# Fitting a minibinder to a hydrophobic helix of WcaF

How does a small protein grip a helix that offers mostly greasy side chains? That is the problem at this site on the bacterial colanic acid biosynthesis acetyltransferase WcaF, where leucine, valine, isoleucine and phenylalanine surround a few polar groups. Every structure and outcome here is a computed prediction, with no binding measurement behind it.

Target sequence: MEIVDTFAYPSFSLRNRLTRVLWNICCLLFFRYTPIPLHGWRSFMLRLFGAKVGKGVHVYPRVKIWGPWNLDLGDQCGIGNGAILYSQAMITIGERAIISQGSHICTGTHDYTKKENPLVTAPISIGAMAWVAAESFVHPGVTIGEGCVVGARSVVTKDLPEWTVCAGHPCKVIKERVMSGNAIAESI

Starting binder, 63 residues: SEEEKMLLRIIVMELLQKAMETGNPEYAEEALEVLEEAGIEDFGVVKEELQEFFELVEEKKNS

Predicted complex (target, then binder):
């Protein structure tokens, strides 16, 4: 892995920097100020810029996205207003997962152990049925397991196991996620 | 009309794509002129993004 001196050189290629600004402009012209119900239009715009977006995905207009080409959004997932998908590396969000308002999914950091302070990126995976509650922060390289609940304003620094309720700074497992016993909603 | 504003926004994006593909910054300059006529919200922010885009196209042209 080459070490890029952050103080002397850009951390991203010229093509990437051009594409990012093109996305920012497109976002301002066609995405940011759209009516809330136009989820399909916003999904289409993300796909034009290289995102994989499943069916029934709800990405709200005020979500900030670093680069749609590094998004894989599963069916029926929801991303609330003010969330930041800081996709310098791949962000994968599973089917029916929820990223609540103001949460920051951050795939990039700087290595403070080197004088060059180089950019370091690592992908983030949020499992199906997981819920990252409001105003939480997820560190680069974290995997949040299927069905995991991350409490509001948590800071997730390490992988979290599936089907648990977690919270805090640093985020830690509190208990198992207990679902309602009424699992046969179709019969109602 | 709102239809005319939408058309102007589409034209802006086409011009920026041409600037990126060809490395010719004059397309980015033309995009700014069209954008001023488009009547968008947050024009100042979009103008700043366009100025950065122009600089990057010039950087590409000179590399």
């Amino acid at each position: 892995m080459e070490i890029v001196d952050t103080f002397a050189y850009p951390s991203f290629s010229l093509r990437n920097r051009l594409t990012r600004v093109l996305w920012n402009i497109c976002c301002l012209l066609f995405f940011r100020y759209t009516p809330i119900p136009l989820h399909g239009w916003r999904s289409f715009m993300l796909r034009l810029f290289g995102a994989k977006v499943g069916k029934g995905v709800h990405v709200y207009p005020r979500v900030k996205i670093w680069g749609p080409w590094n998004l894989d959004l599963g069916d029926q997932c929801g991303i609330g207003n003010g969330a930041i998908l800081y996709s310098q590396a791949m962000i994968t969000i599973g089917e029916r997962a929820i990223i609540s308002q103001g949460s920051h999914i951050c795939t990039g950091t700087h290595d403070y152990t080197k004088k060059e302070n180089p950019l370091v990126t690592a992908p983030i995976s949020i499992g199906a049925m997981a819920w990252v509650a409001a105003e939480s922060f997820v560190h680069p390289g974290v995997t949040i397991g299927e069905g995991c609940v991350v409490g509001a304003r948590s800071v997730v620094t390490k992988d979290l196991p599936e089907w648990t309720v977690c919270a805090g700074h640093p985020c830690k497992v509190i208990k198992e996620r207990v679902m309602s016993g009424n699992a046969i909603a179709e019969s109602i | 009309s709102e239809e005319e504003k939408m058309l102007l926004r589409i034209i802006v994006m086409e011009l920026l794509q041409k600037a990126m593909e060809t490395g010719n910054p004059e397309y980015a300059e033309e995009a700014l002129e069209v954008l001023e006529e488009a009547g968008i919200e947050d024009f100042g922010v979009v103008k700043e993004e366009l100025q950065e885009f122009f600089e990057l196209v010039e950087e590409k042209k000179n590399s």

The binder meets the site with its first and third helices and a loop. Each step mutates the best design so far and is judged against it, and only improvements are carried forward.

## Step 1: E59->S

Binder E59, in the third helix, touches target L14 and forms a salt bridge with target R17. Would you expect E59->S to help the binder engage?

Result: No, it is predicted to hinder engagement greatly. No reliable bound arrangement emerges, probably because serine has neither the charge nor the reach to pair with the arginine.

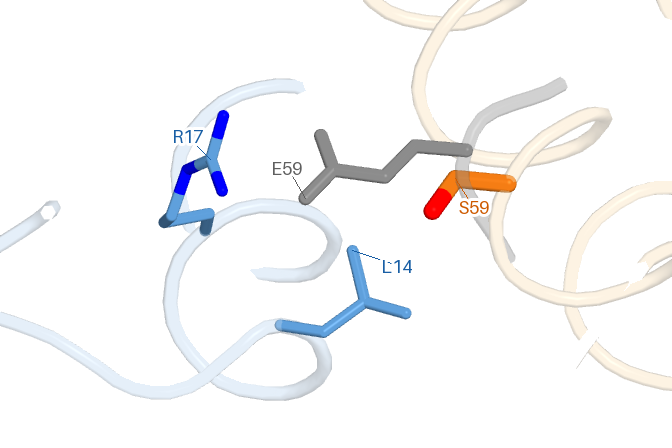
E59->S, with the old side chain in gray, the new one in orange, and target L14 and R17 in blue. Dashes in these pictures mark polar contacts in a single prediction; only those that persist from model to model count as bonds in the text.

## Step 2: E49->A

Binder E49, in the third helix, hydrogen-bonds to target N24 and rests against N24 and I25. Is E49->A likely to strengthen binding?

Result: No, predicted binding is far weaker, and the binder's placement becomes uncertain. Alanine removes both the polar tip and most of the packing surface, and either loss could matter.

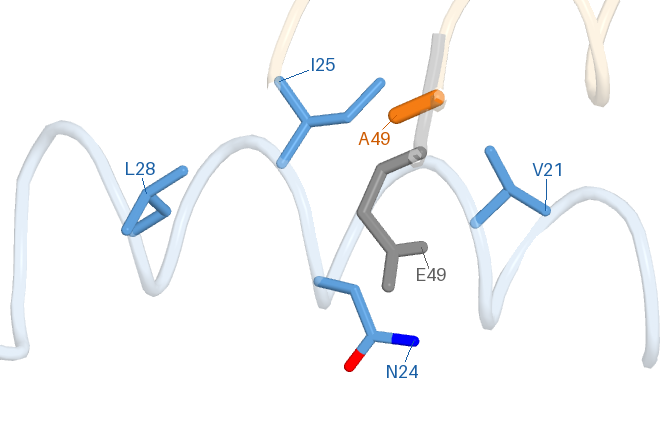
E49->A beside target V21, N24, I25 and L28.

## Step 3: L16->I

Binder L16, in the first helix, lies against target L22 and I25. With L16->I, is binding increased, decreased or unchanged?

Result: Sharply decreased in the prediction, with no convincing complex. Isoleucine is the same size as leucine but branches next to the backbone, which may spoil the fit or strain the helix.

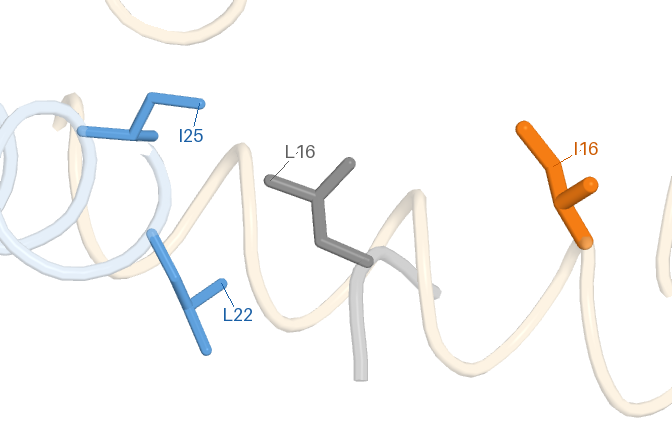
L16->I laid onto the earlier design's pose, with target L22 and I25.

## Step 4: L50->V

Binder L50, in the third helix, contacts target I25. Is L50->V enhancing, neutral or detrimental for affinity?

Result: Detrimental, as modelled. Valine still reaches I25, but binder E49 loses its hydrogen bond and packing with target N24, and binder M20 leaves target L18. The shorter side chain may change how the helices settle.

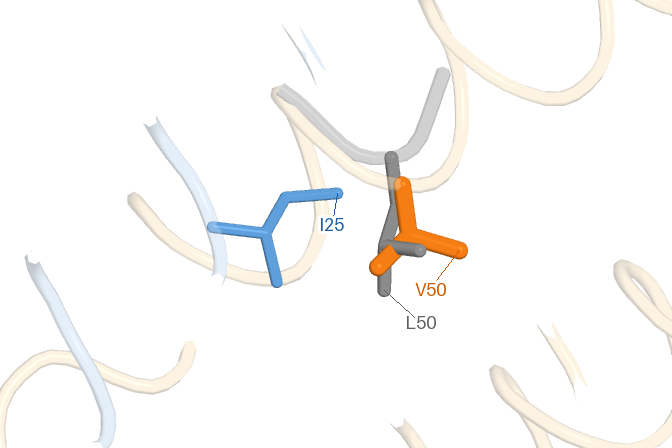
L50->V next to target I25.

## Step 5: I40->Y

Binder I40 sits in the loop and touches target L29. Is the binder improved by I40->Y?

Result: It appears not; predicted binding worsens. Tyrosine finds no lasting partner on the target. Binder F43 now meets target L29 and binder K60 meets target L18, while binder I10 loses target F30 and binder E49 loses its hydrogen bond to target N24. Such scattered changes suggest that the ring shifts the whole binder.

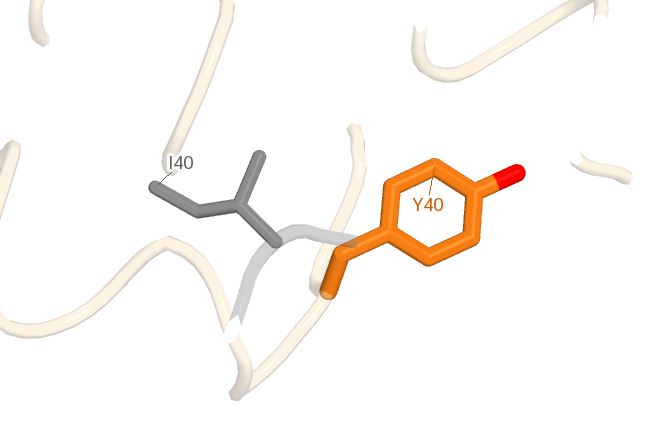
I40->Y, with the old binder laid onto the new pose and no target residue near enough to draw.

## Step 6: L50->F

Binder L50, against target I25, now becomes aromatic. Is the effect of L50->F on affinity positive, negative or null?

Result: Strongly negative in the prediction, which yields no dependable placement. Since both a smaller and a larger residue do worse, this space seems to suit leucine's particular shape.

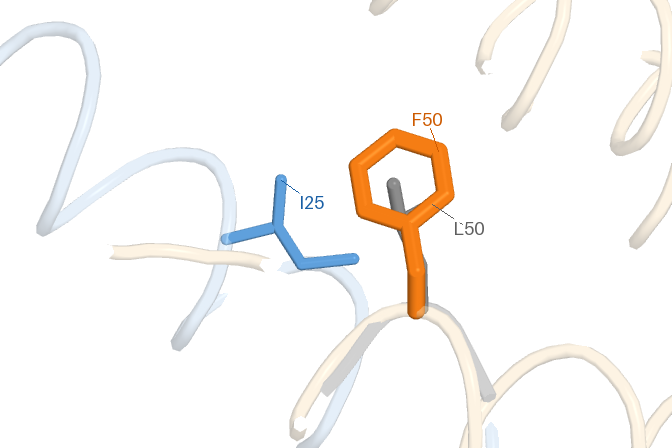
L50->F next to target I25.

## Step 7: M13->W

Binder M13, in the first helix, nestles among target L22, C26, L29 and F30. Would you expect M13->W to help engagement?

Result: No, it is expected to hinder it severely. Tryptophan keeps target C26 and F30 and reaches target F49, but gives up L22 and L29. Binder K60 also gains target L18. A rigid ring probably cannot follow this surface as flexible methionine does.

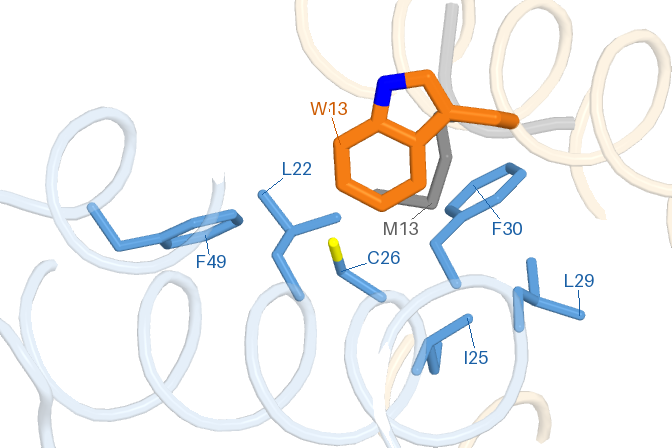
M13->W among target L22, I25, C26, L29, F30 and F49.

## Step 8: V45->A

Binder V45, in the third helix, leans on target L28. Is V45->A likely to strengthen binding?

Result: Yes, predicted binding improves, and the mutation is carried forward. Alanine still touches L28, so the contacts do not explain the gain. Its greater preference for helices may help.

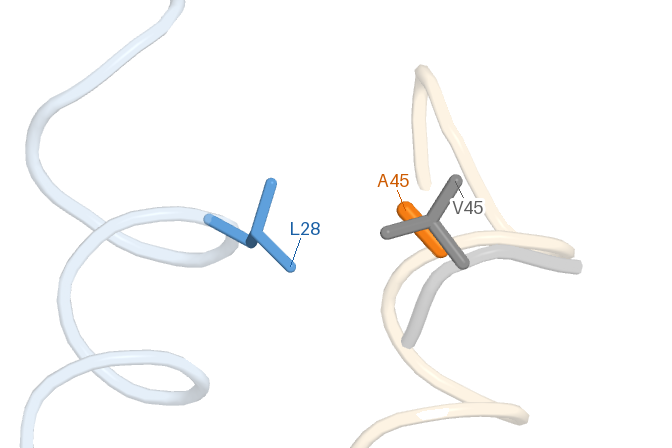
V45->A beside target L28.

## Step 9: K60->E

Binder K60, near the end of the third helix, touches target L14. Does K60->E leave binding increased, decreased or unchanged?

Result: Decreased, by prediction. Glutamate keeps L14 and adds packing and a salt bridge with target R15, so the contacts alone would suggest otherwise. An exposed ion pair may be worth too little to offset repulsion from the binder's nearby glutamates.

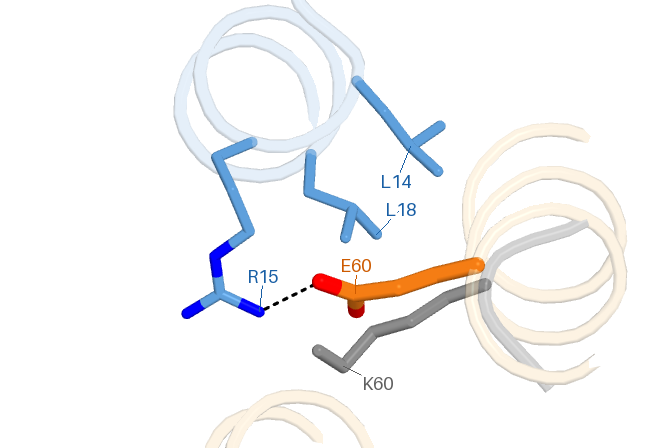
K60->E with target L14, R15 and L18.

## Step 10: F53->Y

Binder F53, in the third helix, covers target L18, V21 and L22. Would you class F53->Y as enhancing, neutral or detrimental?

Result: Highly detrimental to predicted affinity, with no trustworthy bound structure. The added hydroxyl probably has to shed water among hydrocarbon side chains that offer no hydrogen bond in return.

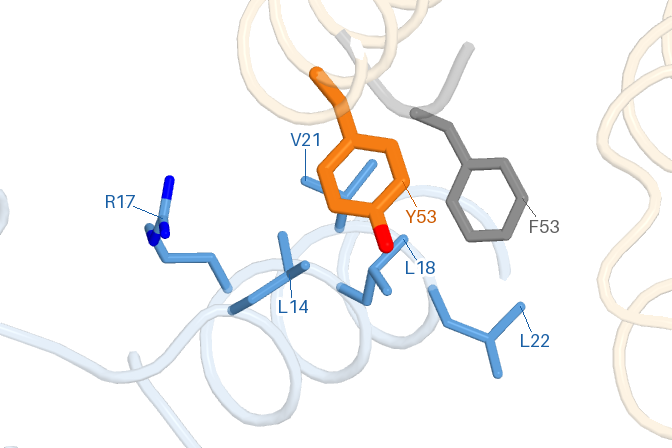
F53->Y laid onto the earlier design's pose, with target L14, R17, L18, V21 and L22.

## Step 11: L56->I

Binder L56, in the third helix, fits against target L14, R17 and L18. Does L56->I improve the binder?

Result: It appears not; computed binding is far worse. Isoleucine retains R17 and L18 but loses L14. As at binder position 16, moving the branch toward the backbone may cost both reach and helix stability.

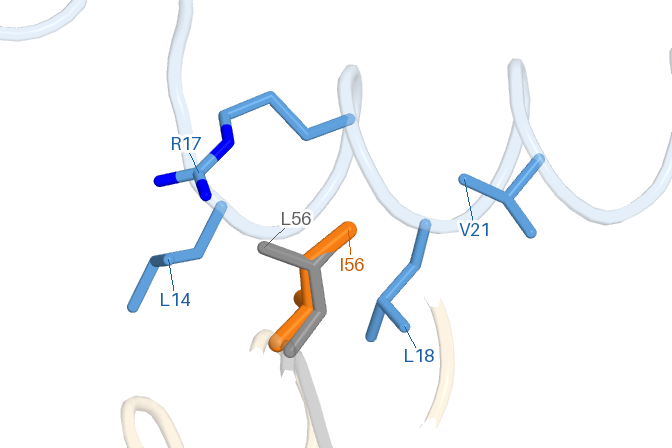
L56->I with target L14, R17, L18 and V21.

## Step 12: E41->D

In the best design so far, binder loop residue E41 rests on target Y33. Is the effect of E41->D on affinity positive, negative or null?

Result: Negative, as predicted. Aspartate only grazes Y33. The charge is the same, so glutamate's extra methylene is probably what lets it lie against the ring.

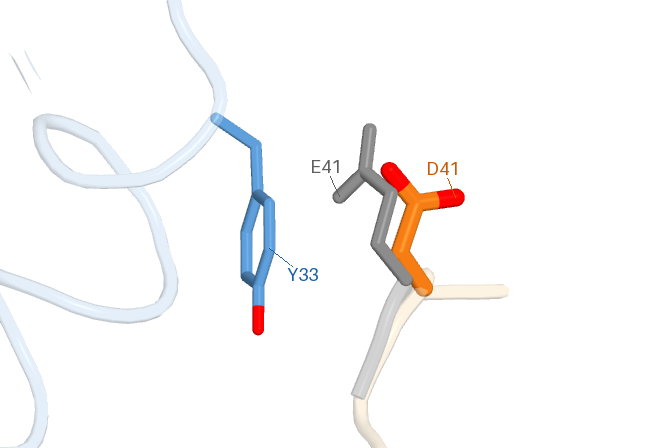
E41->D beside target Y33.

## Step 13: V12->I

Binder V12, in the first helix, contacts target L29. Would you expect V12->I to help engagement?

Result: No, modelled engagement is about the same, so valine stays. Isoleucine only brushes L29, binder M20 gains target T19, and binder K60 comes near the like charge of target R15. These changes may be minor or may cancel.

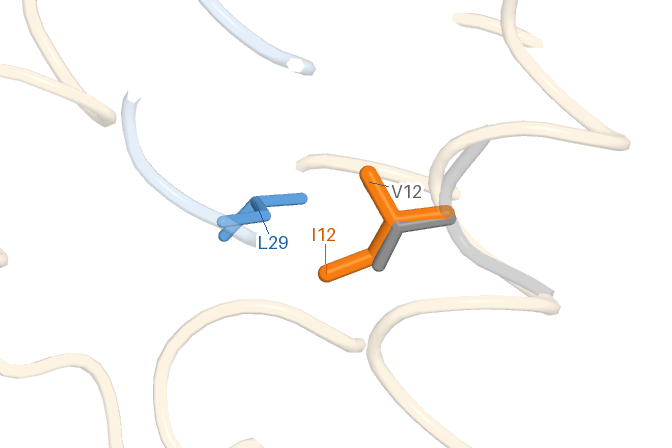
V12->I beside target L29.

## Step 14: M20->A

Binder M20, in the first helix, touches target L18. Is M20->A likely to strengthen binding?

Result: Yes, it is predicted to, and it joins V45->A in the best design so far. Alanine keeps L18, while binder M13 loses target F30, so added contact is not the explanation. Alanine may be cheaper to hold in place than a long, flexible methionine.

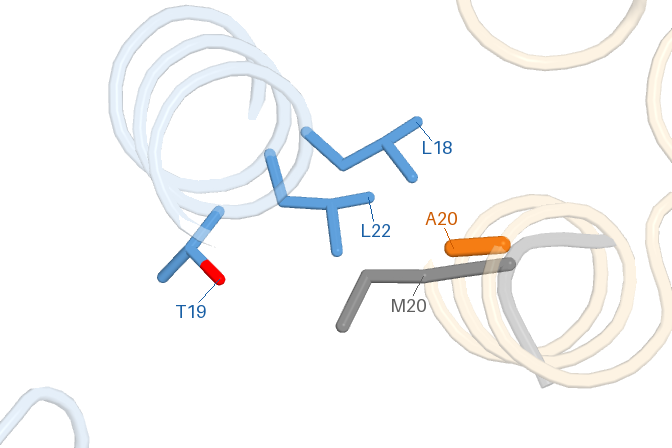
M20->A with target L18, T19 and L22.

## Step 15: E49->L

Binder E49 still lies against target N24 and I25 and hydrogen-bonds to N24. With E49->L, is binding increased, decreased or unchanged?

Result: Decreased, according to the prediction. Leucine touches both residues but cannot make the hydrogen bond, and binder A45 loses target L28. Packing seems to replace only part of what glutamate supplies.

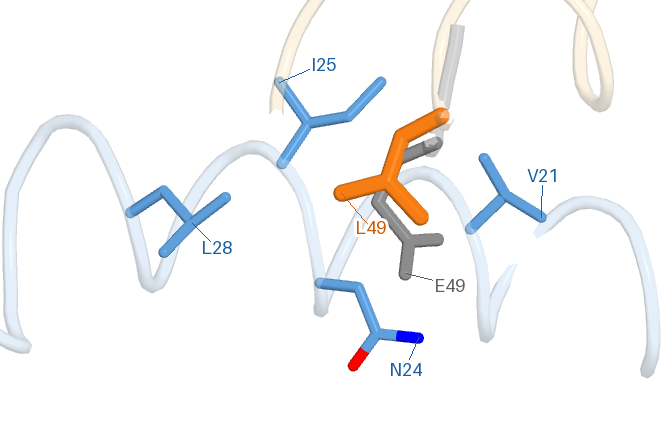
E49->L with target V21, N24, I25 and L28.

## Step 16: F53->Y

Binder F53 covers target L18, V21 and L22, now in a design that also carries A20. Is F53->Y enhancing, neutral or detrimental here?

Result: Again highly detrimental to computed affinity. This time tyrosine holds the same partners, and binder M13 regains target F30. The contacts do not explain the drop, but the cost of burying a hydroxyl would fit both attempts.

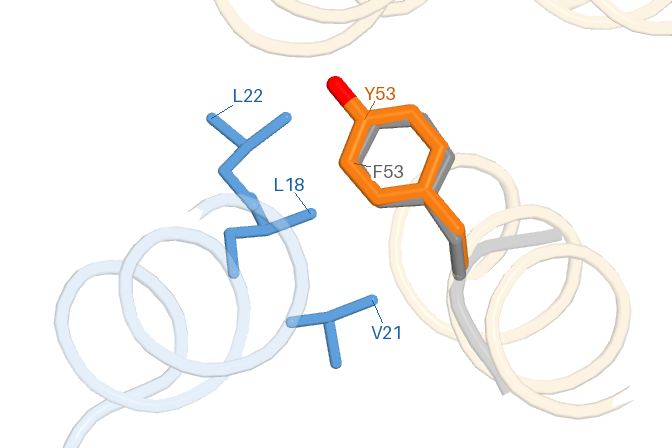
F53->Y against target L18, V21 and L22.

## Step 17: E49->W

Binder E49, with its hydrogen bond to target N24 and its packing against N24 and I25, now becomes tryptophan. Is the binder improved by E49->W?

Result: It appears not; predicted binding worsens greatly, and no well-defined complex forms. The ring may be too bulky. Alanine, leucine and tryptophan all fall short, which suggests that both glutamate's size and its hydrogen-bond acceptor matter.

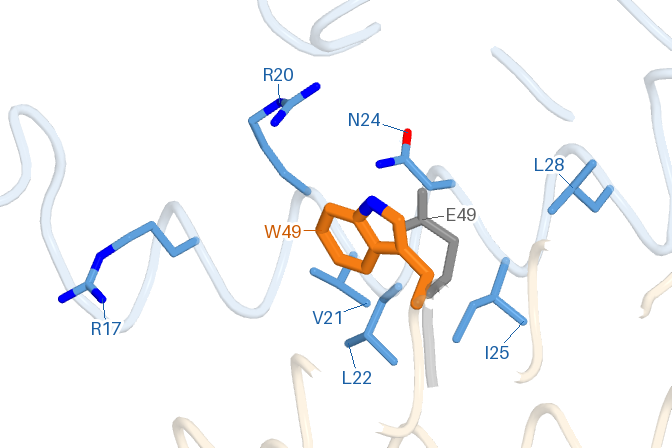
E49->W laid onto the earlier design's pose, with target residues including V21, N24, I25 and L28.

## What this target wants from a binder

The best design overall carries M20->A/V45->A and is predicted to bind far better than the starting one.

Final sequence: SEEEKMLLRIIVMELLQKAAETGNPEYAEEALEVLEEAGIEDFGAVKEELQEFFELVEEKKNS

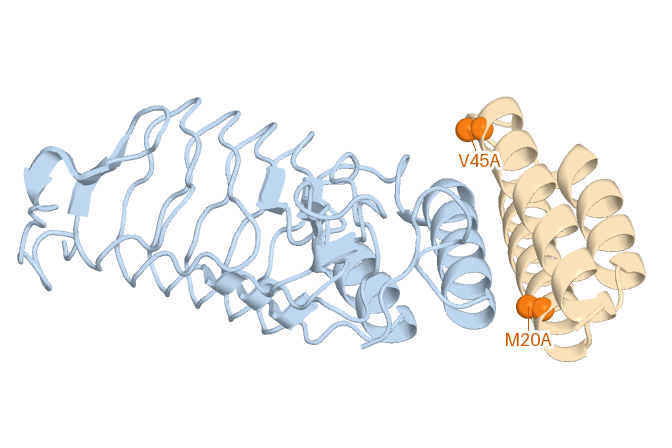
The final complex, with the target in pale blue, the binder in pale orange, and the side chains from M20->A/V45->A as orange spheres.

The predictions favor a closely fitted hydrophobic strip along the target helix. On the binder, that means flexible M13 near target C26 and L29, leucines at 16 and 50 against target I25, phenylalanine at 53 over target L18, V21 and L22, and leucine at 56 reaching target L14. At binder positions 20 and 45, alanine is enough to touch target L18 and L28, and it does better than the larger originals.

They also favor glutamate at three binder positions: E49 for a hydrogen bond to target N24, E59 for a salt bridge with target R17, and E41 for contact with target Y33. In the final model, binder R9 hydrogen-bonds to the backbone of target L29, binder D42 hydrogen-bonds to target Y33, and binder M6 and I10 cover target F30, though no step tests these positions.

The binder changes that the predictions disfavor are branching next to the backbone at 16, 50 or 56, large rings at 13, 40, 49 or 50, a hydroxyl on the ring at 53, and shorter side chains in place of those glutamates. They also disfavor glutamate at 60 despite its new salt bridge, so a side chain that fits appears to count for more here than one that adds a contact.